# Editing an antibody Fv against Pantoea YmgB/AriR

The starting design was an antibody Fv modelled against a Pantoea biofilm development regulator of the YmgB/AriR family. All structures and binding outcomes here were computed, and none was measured.

Target sequence: MAITHPTEAQIDTYIKSIDPLYVKAKAVIIKVENDLWLSNNMISNKEIIEELVAMLESEKEPHLLDTYRMALQMILDQTPDDVYQ

Starting Fv, numbered sequentially along each chain: VH: QVQLQESGPGLVKPSETLSLTCTVSGYSILGRHLWGWIRQPPGKGLEWIGSIFYRVTLGYNPSLKTRVTISVDTSKNQFSLKLSSVTAADTAVYYCARIRSGGGGGGGGGNRWFDIWGQGTMVTVSS VL: QSALTQPPSASGSPGQSVTISCTGTSSNIGGYNRVSWYQQHPGKAPKLMIYEVSKRASGVPDRFSGSKSGNTASLTVSGLQAEDEADYYCSSYVPLKGTVFGGGTKLTVL

Modelled complex:
């Protein structure tokens, strides 16, 4: 393969892809997206964030809370804070 | 003119719970920014403790996670820190801060930085 | 215990330039614009100087500049003034670990 080193971005993407918490969190995001599409025929980061907050407020299991927090972090990382209004 | 002010007991006994509140004025904590706690032991560096978004906890420093609870009182525009089972190692100045987020560069997602800090409050853990 | 390594001290004379380094890894500095710099005078709260590697916070003079090369971020203070004497901390946001800080650099103006 290429004789160059992978970029720092490629390394970070790979590390996240194998982290079990990131993998579970990604699955949560996909489920939330699918549920929103089926209910409203639209998907926005604002709606995903609102659903994840609701899930966090109702969940009591520690490992699910960690998963939902990671999911929320992932969506917030994709959305600069000056576009939430 | 956003301002953050820490409050709480300055002296906590070992094995008890440290409890602090950050009062935010000039900006709603239910707005679009994140909020967090940072501490600094005397003569030492800064350590991030945890952060919130809206009314929920977003994350904790892994080294402290088992002992940290962060909560929000939306009616008072406040957020709070509880650190359980304290020892002398938890003696520090505790700061609250506003956390901005941005898109970052590369393939790793966003960024976080602390753009507004409270003045800090010293908490001493002693018998 | 710091994931980001800073020299413990730096110094320069008034009018000179000083560069403070902050070295991490590909997972916390490398391919990301996630580095920030904070100035802390004795007895005071930290103040944001630089975010996203090279962007100056509001009110920060342009003699403060930031850069990154590989796994090392740098804060350069040019035209040193007496009031620049302070502790300087770098930080980076790390997706799986949150925000990490460097150990701090005490800058002395000679």
């Amino acid at each position: 393969m290429a004789i160059t080193h992978p970029t720092e971005a490629q390394i970070d993407t790979y590390i996240k892809s194998i982290d079990p918490l990131y993998v579970k969190a990604k699955a949560v995001i996909i489920k939330v997206e699918n549920d929103l599409w089926l209910s409203n025929n639209m998907i926005s980061n604002k709606e995903i964030i609102e659903e994840l907050v609701a899930m966090l407020e109702s969940e009591k299991e520690p490992h699910l809370l960690d998963t939902y927090r990671m999911a929320l972090q992932m969506i917030l990382d994709q959305t600069p804070d000056d576009v939430y209004q | 003119q956003v301002q953050l002010q820490e409050s709480g007991p300055g002296l906590v006994k070992p094995s008890e719970t440290l409890s602090l509140t950050c009062t935010v004025s000039g900006y709603s904590i239910l707005g679009r920014h994140l909020w967090g706690w940072i501490r600094q032991p005397p003569g030492k560096g800064l350590e991030w403790i945890g952060s919130i978004f809206y009314r929920v906890t977003l994350g904790y420093n892994p080294s402290l996670k088992t002992r940290v609870t962060i909560s929000v009182d939306t009616s008072k525009n406040q957020f709070s820190l509880k650190l359980s089972s304290v020892t002398a190692a938890d003696t520090a100045v505790y700061y609250c801060a506003r956390i901005r987020s941005g898109g970052g560069g590369g393939g790793g997602g966003g960024n976080r930085w602390f753009d507004i800090w409270g003045q800090g409050t010293m908490v001493t853990v002693s018998s | 215990q710091s994931a980001l390594t800073q020299p413990p001290s730096a110094s320069g004379s008034p009018g000179q330039s000083v560069t403070i380094s902050c070295t991490g890894t590909s997972s916390n500095i490398g391919g990301y614009n996630r580095v920030s710099w904070y100035q802390q005078h004795p007895g005071k709260a930290p103040k944001l100087m630089i975010y996203e590697v090279s962007k100056r916070a509001s009110g920060v003079p342009d003699r403060f500049s930031g850069s990154k090369s590989g796994n090392t971020a740098s804060l350069t203070v040019s035209g040193l003034q007496a009031e620049d004497e302070a502790d300087y901390y770098c930080s980076s946001y790390v997706p799986l670990k949150g925000t990490v800080f460097g150990g701090g650099t005490k800058l002395t103006v000679l």

Heavy-chain CDR-H2 lay against a largely hydrophobic helical surface formed by target I49, V53, L56, L72 and L76. CDR-H3 formed salt bridges and backbone hydrogen bonds with target D77 and D81, while light-chain CDR-L3 reached target Y22, M70 and D77. Each variant was built on, and compared with, the current lead.

## Variant 1

The edits were heavy-chain V56->A, L58->V and R100->Q. The first two residues had covered the target's hydrophobic patch, and the arginine had paired with target D81.

The predicted loss was large. The model could not place the variant reliably, perhaps because it had shed both nonpolar surface and a complementary charge.

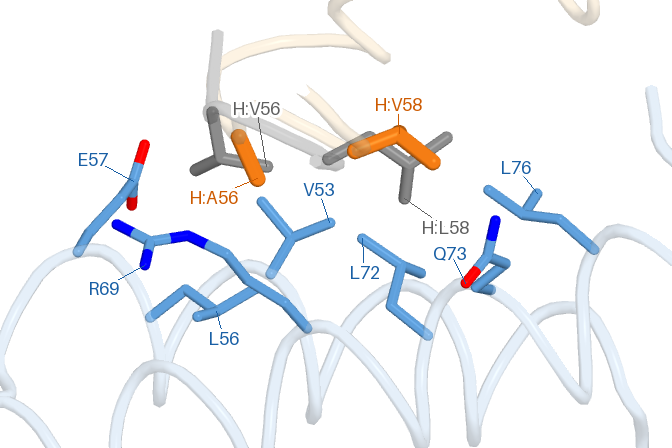
Heavy-chain L58->V and V56->A near target V53, L56, L72 and L76, with old side chains gray, new ones orange and target residues blue. These views use one predicted model apiece and draw its polar contacts as dashes; the discussion ignores those that don't recur across predictions.

## Variant 2

Heavy-chain S101->P altered a backbone hydrogen-bonding partner of target D81. In CDR-L1, light-chain S26->Q and G30->M replaced residues with little or no target contact.

This was a poorer predicted binder. The Fv shifted, the bonds from position 101 disappeared, and the light-chain replacements only grazed the target. Proline lacks a backbone NH, which plausibly contributed.

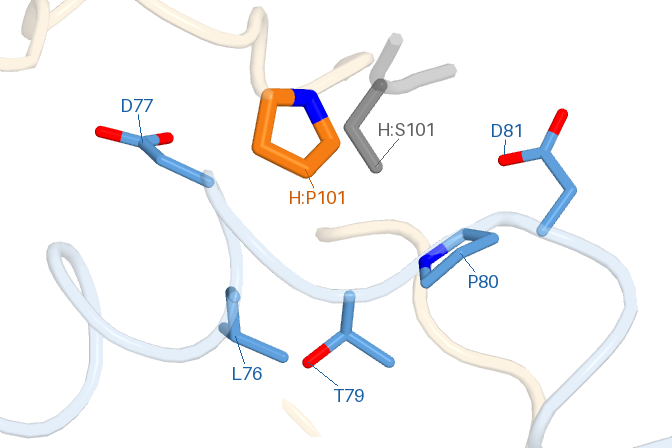
Heavy-chain S101->P beside target P80 and D81.

## Variant 3

Heavy-chain Y60->P, G110->L and R112->G were combined. The tyrosine had brushed target R69, while the glycine and arginine held target D77 through a backbone bond and a salt bridge, respectively.

Binding was predicted to be much weaker, and no dependable complex emerged. Losing the charge pair and restricting flexible backbone were both possible causes.

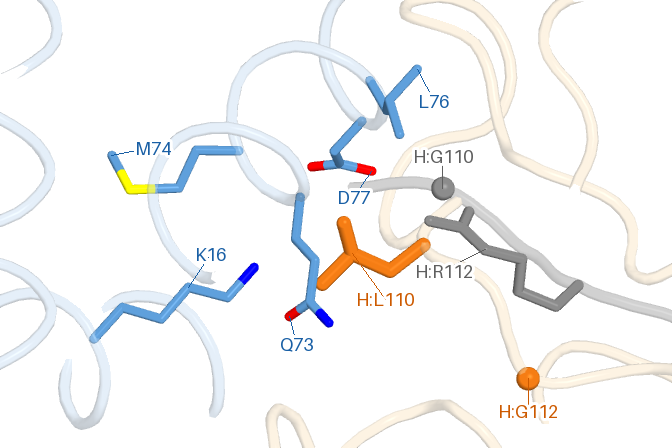
Heavy-chain G110->L and R112->G near target Q73 and D77.

## Variant 4

Heavy-chain G107->P changed a CDR-H3 residue with no lasting contact, and R112->S replaced the partner of target D77.

The predicted effect was negative. The proline and serine only skimmed target K16 and Q73, respectively, and the Fv moved, drawing heavy-chain L58 off target Q73 and L76. Serine's inability to form the salt bridge was a likely factor.

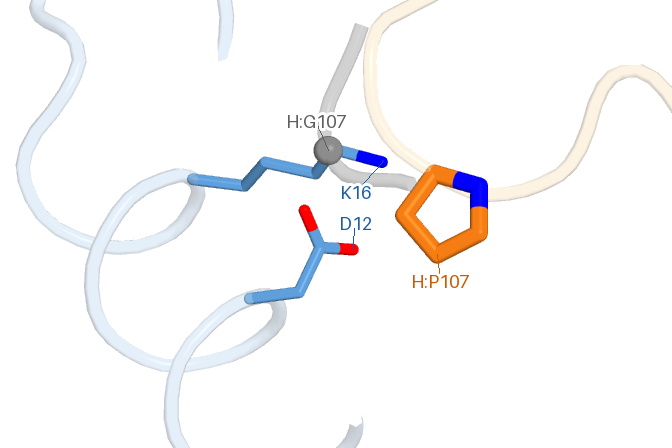
Heavy-chain G107->P near target D12 and K16, with the old binder overlaid on the new pose.

## Variant 5

Heavy-chain G103->W and G109->V accompanied light-chain G31->S. The heavy-chain glycines had lightly touched target D77, the first also P80, and the light-chain glycine had brushed target E8.

By the model, this variant was less likely to bind. The tryptophan met target Q78 and P80 and the valine met target D12, but heavy-chain S101 lost its backbone-to-backbone bond with target D81. Added bulk may have disturbed the loop.

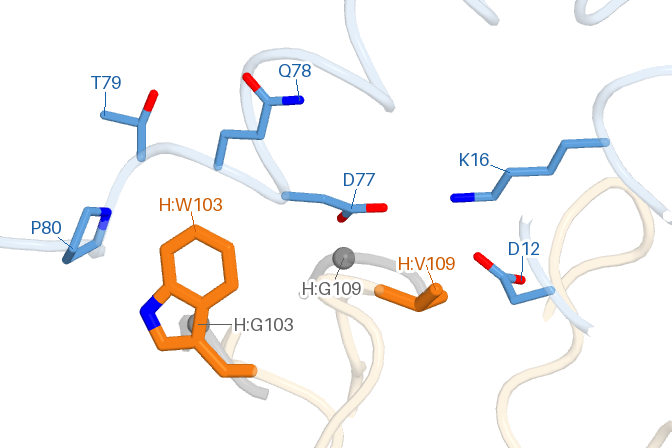
Heavy-chain G103->W and G109->V near target D12, Q78 and P80.

## Variant 6

Heavy-chain V56->L and G106->F came with light-chain Y93->W. The valine had rested against target V53, L56 and E57, the glycine had grazed target A9, and the tyrosine had hydrogen-bonded to target D77.

The result was a far poorer predicted binder, without a trustworthy placement. Crowding or loss of the tyrosine hydroxyl could have been responsible.

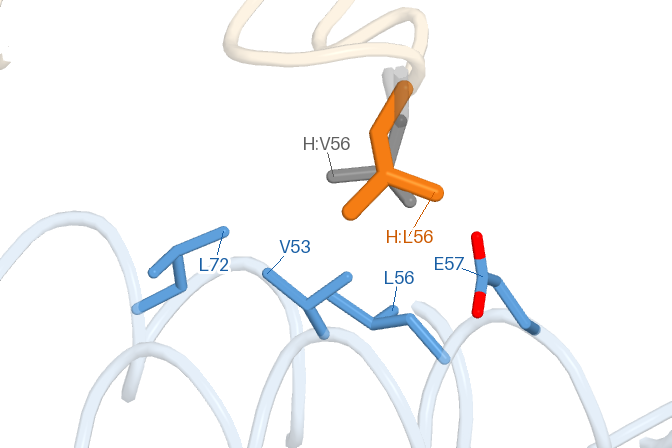
Heavy-chain V56->L beside target V53, L56 and E57.

## Variant 7

Heavy-chain H33->R replaced a CDR-H1 hydrogen-bonding partner of target D81. Heavy-chain G106->W and G108->I enlarged residues that had brushed target A9 and D12.

Predicted binding was essentially unchanged, and the edits were not kept. The arginine formed a salt bridge with target D81, while the tryptophan and isoleucine reached target Q78 and E8. These additions did not explain the neutral result.

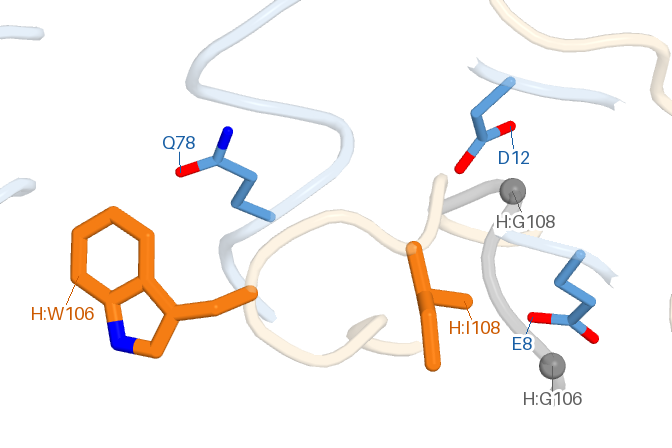
Heavy-chain G106->W and G108->I near target E8, D12 and Q78, with the old binder overlaid on the new pose.

## Variant 8

Heavy-chain G59->N changed a CDR-H2 residue in faint contact with target Q73. Light-chain L96->Y changed one lying against target Y22 and M70.

This variant was predicted to bind more tightly and became the current lead. The asparagine hydrogen-bonded to target Q73, and the tyrosine kept the leucine's contacts while adding target K16, Q73 and M74. Both seemed to suit this partly polar surface, though their contributions could not be separated.

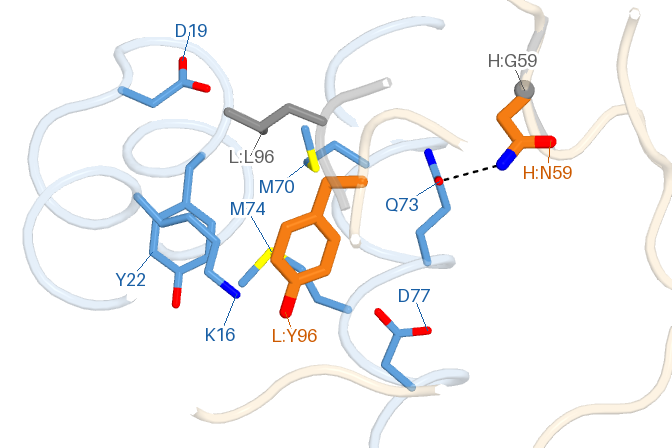
Light-chain L96->Y and heavy-chain G59->N near target K16, Y22, M70 and Q73.

## Variant 9

Heavy-chain F53->R and R100->H joined light-chain Y96->F. The phenylalanine had contacted target I49, V53, L72, L76 and Y84, the arginine target D81, and the tyrosine the surface around target M70.

A large predicted loss followed, with the binding mode unresolved. Placing a charge against the hydrophobic patch was probably costly, although a salt bridge partner and a hydroxyl were also removed.

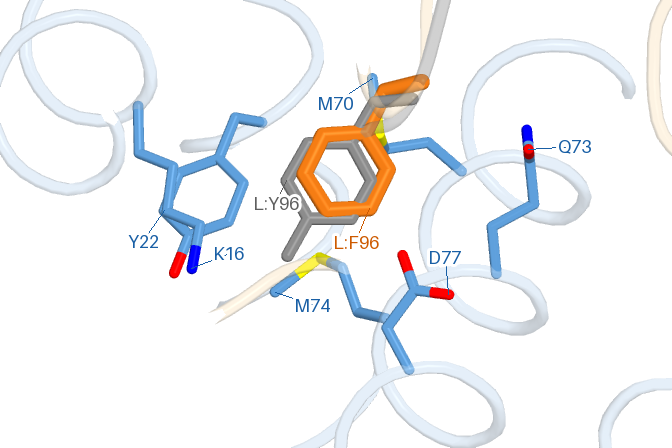
Light-chain Y96->F near target K16, Y22 and M70.

## Variant 10

The edits were heavy-chain R32->H and S101->L, with light-chain S26->D. In the current lead, the arginine bonded to target D81 and Q85, the heavy-chain serine to target D81, and the light-chain serine lay against target E8.

The predicted effect was positive, making this the current lead. The histidine hydrogen-bonded to target T79, and the aspartate to target H5. The leucine preserved the backbone bonds to target D81 and added nonpolar contact with L76. Any of these might have helped.

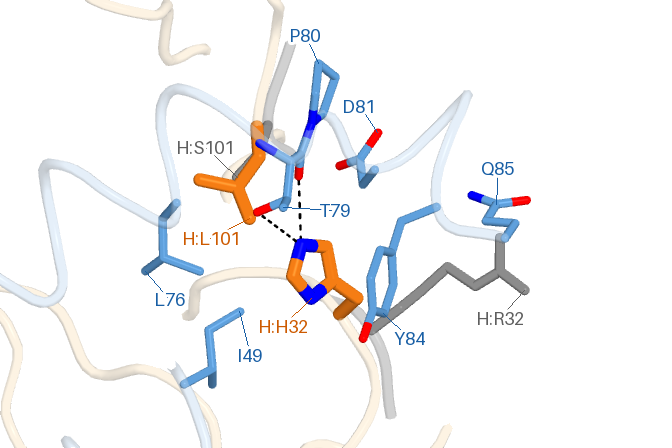
Heavy-chain R32->H and S101->L near target L76, T79, D81 and Y84.

## Variant 11

Heavy-chain H32->R and L101->N were paired with light-chain Y32->D. The histidine had touched target T79, D81 and Y84, the leucine target L76 and D81, and the tyrosine target E8 and I11.

This was a better predicted binder and took over as the current lead. The Fv repositioned, leaving the arginine against target Y84 and the aspartate without lasting contact. The asparagine kept the bonds to target D81 and added others to target Y84 and the backbone of L76 and T79. Its amide, both donor and acceptor, plausibly contributed.

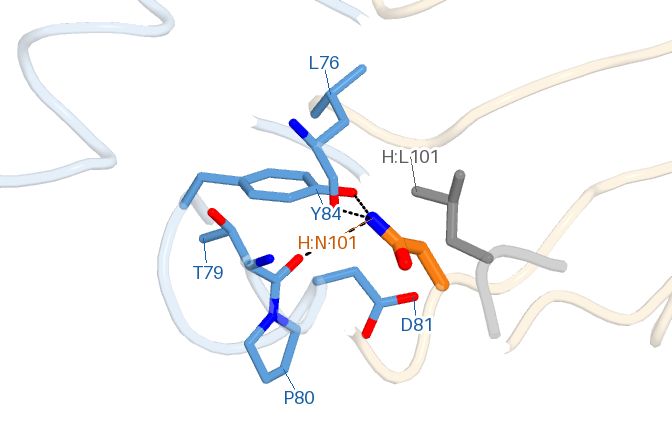
Heavy-chain L101->N among target L76, T79, D81 and Y84.

## Variant 12

Heavy-chain R32->N and F53->W replaced residues that both touched target Y84, the phenylalanine also covering the hydrophobic patch.

The variant was much less likely to bind, by the model. The asparagine bonded to the backbone of target D81 and Y84, while the tryptophan kept the patch but lost Y84. The larger ring may have fitted poorly, but the contacts did not explain the size of the drop.

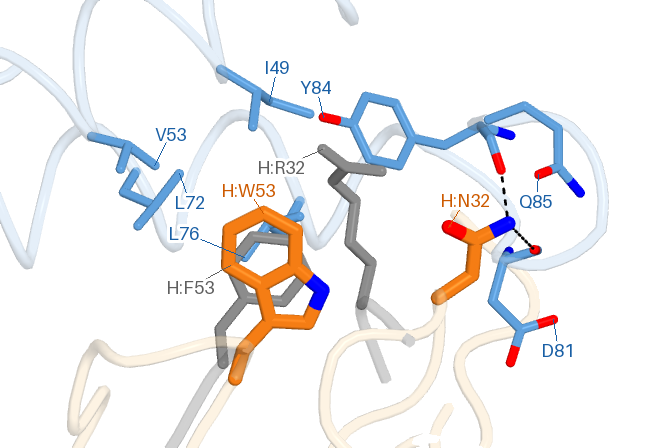
Heavy-chain F53->W and R32->N near target I49, V53, L76 and Y84.

## Variant 13

Heavy-chain N101->S and light-chain D26->S and Y96->L restored starting residues. The asparagine had bonded around target D81, the aspartate to target T7, E8 and A9, and the tyrosine, in the current lead, to target D19.

Together they gave a large predicted loss. Of those hydrogen bonds, only the backbone links to target D81 survived, suggesting that the polar side chains mattered collectively.

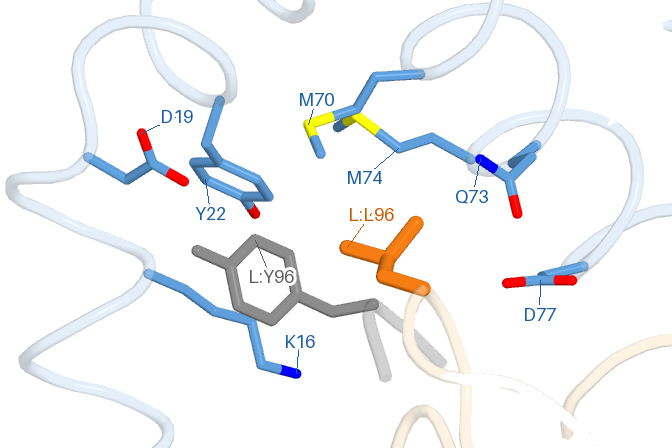
Light-chain Y96->L near target K16, D19, Y22 and M70.

## Variant 14

Heavy-chain G31->A and G102->N changed residues that had grazed target Q85 and P80. Light-chain D26->E lengthened the side chain bonded to target T7, E8 and A9.

This variant was predicted to bind far more weakly. Neither heavy-chain replacement gained real contact, and heavy-chain N101 lost its bond to target Y84. The glutamate retained only a backbone hydrogen bond to target E8, hinting that aspartate's shorter reach fitted better.

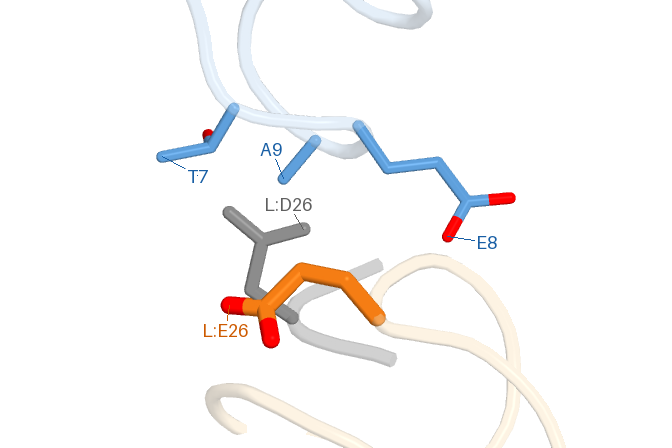
Light-chain D26->E beside target T7, E8 and A9.

## Variant 15

Light-chain S27->P and K97->G replaced a hydrogen-bonding partner of target D12 and a lysine forming salt bridges with target E8 and D12.

The outcome was a predicted loss. The proline touched both acidic residues without bonding, and the glycine made no lasting contact. This acidic patch probably preferred donors and positive charge.

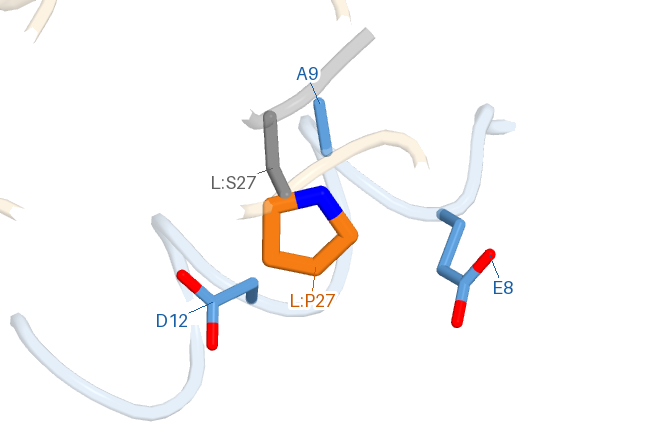
Light-chain S27->P beside target E8, A9 and D12.

## Variant 16

Heavy-chain T57->S, N101->L and G103->S were combined. The threonine's backbone had bonded to target R69, the asparagine to target L76, T79, D81 and Y84, and the glycine had skimmed target D77 through P80.

This was a much poorer predicted binder. Heavy-chain S57 added a bond to target R69, but the leucine kept only the hydrogen bonds to target D81. Leucine had been part of variant 10's gain over serine, so it may have been tolerable yet inferior to asparagine, although no variant isolated this.

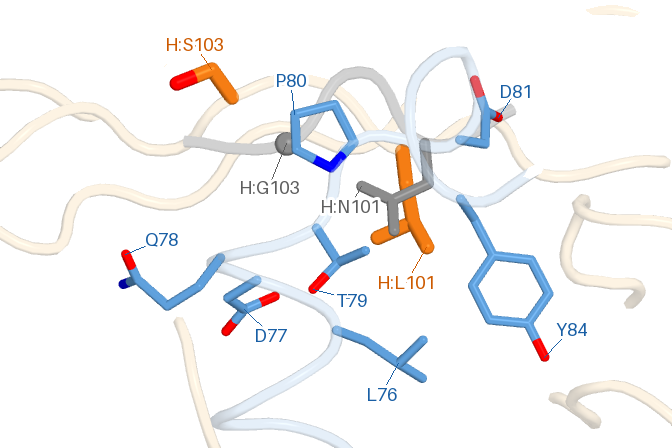
Heavy-chain N101->L and G103->S near target L76, P80, D81 and Y84.

## The final design and what the predictions favor

Variant 11 was the best overall, a far better predicted binder than the start, with a confidently modelled interface. It carried heavy-chain G59->N and S101->N and light-chain S26->D, Y32->D and L96->Y.

Final sequence: VH: QVQLQESGPGLVKPSETLSLTCTVSGYSILGRHLWGWIRQPPGKGLEWIGSIFYRVTLNYNPSLKTRVTISVDTSKNQFSLKLSSVTAADTAVYYCARIRNGGGGGGGGGNRWFDIWGQGTMVTVSS VL: QSALTQPPSASGSPGQSVTISCTGTDSNIGGDNRVSWYQQHPGKAPKLMIYEVSKRASGVPDRFSGSKSGNTASLTVSGLQAEDEADYYCSSYVPYKGTVFGGGTKLTVL

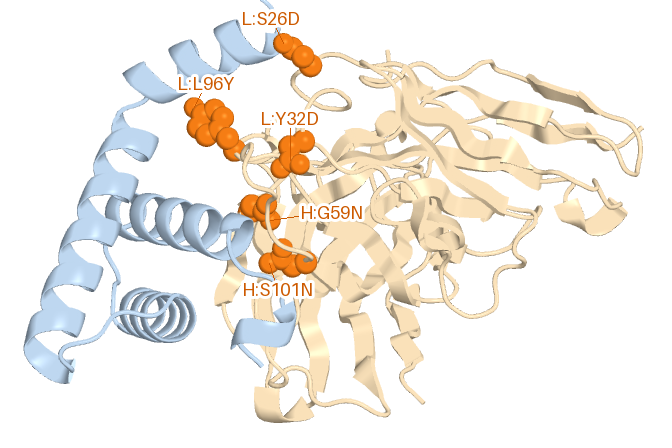
The final complex, with the target pale blue, the binder pale orange and side chains differing from the start as orange spheres.

Because edits always came in groups, individual preferences remained inferences. The predictions favored closely fitting nonpolar side chains, heavy-chain F53, V56 and L58, on the target's hydrophobic patch. They favored positive partners for its acidic residues: heavy-chain R100 for target D81, heavy-chain R112 for target D77, and light-chain K97 for target E8 and D12.

Around these, the predictions favored polar groups of suitable reach: heavy-chain N101 at the target's L76 to Y84 segment, heavy-chain N59 beside target Q73, light-chain D26 at target T7 to A9, and light-chain Y96 spanning target D19, Y22 and M70. They argued against resizing or charging the hydrophobic core, removing salt bridges, or putting proline at hydrogen-bonding positions. Enlarging the CDR-H3 glycines brought no predicted gain.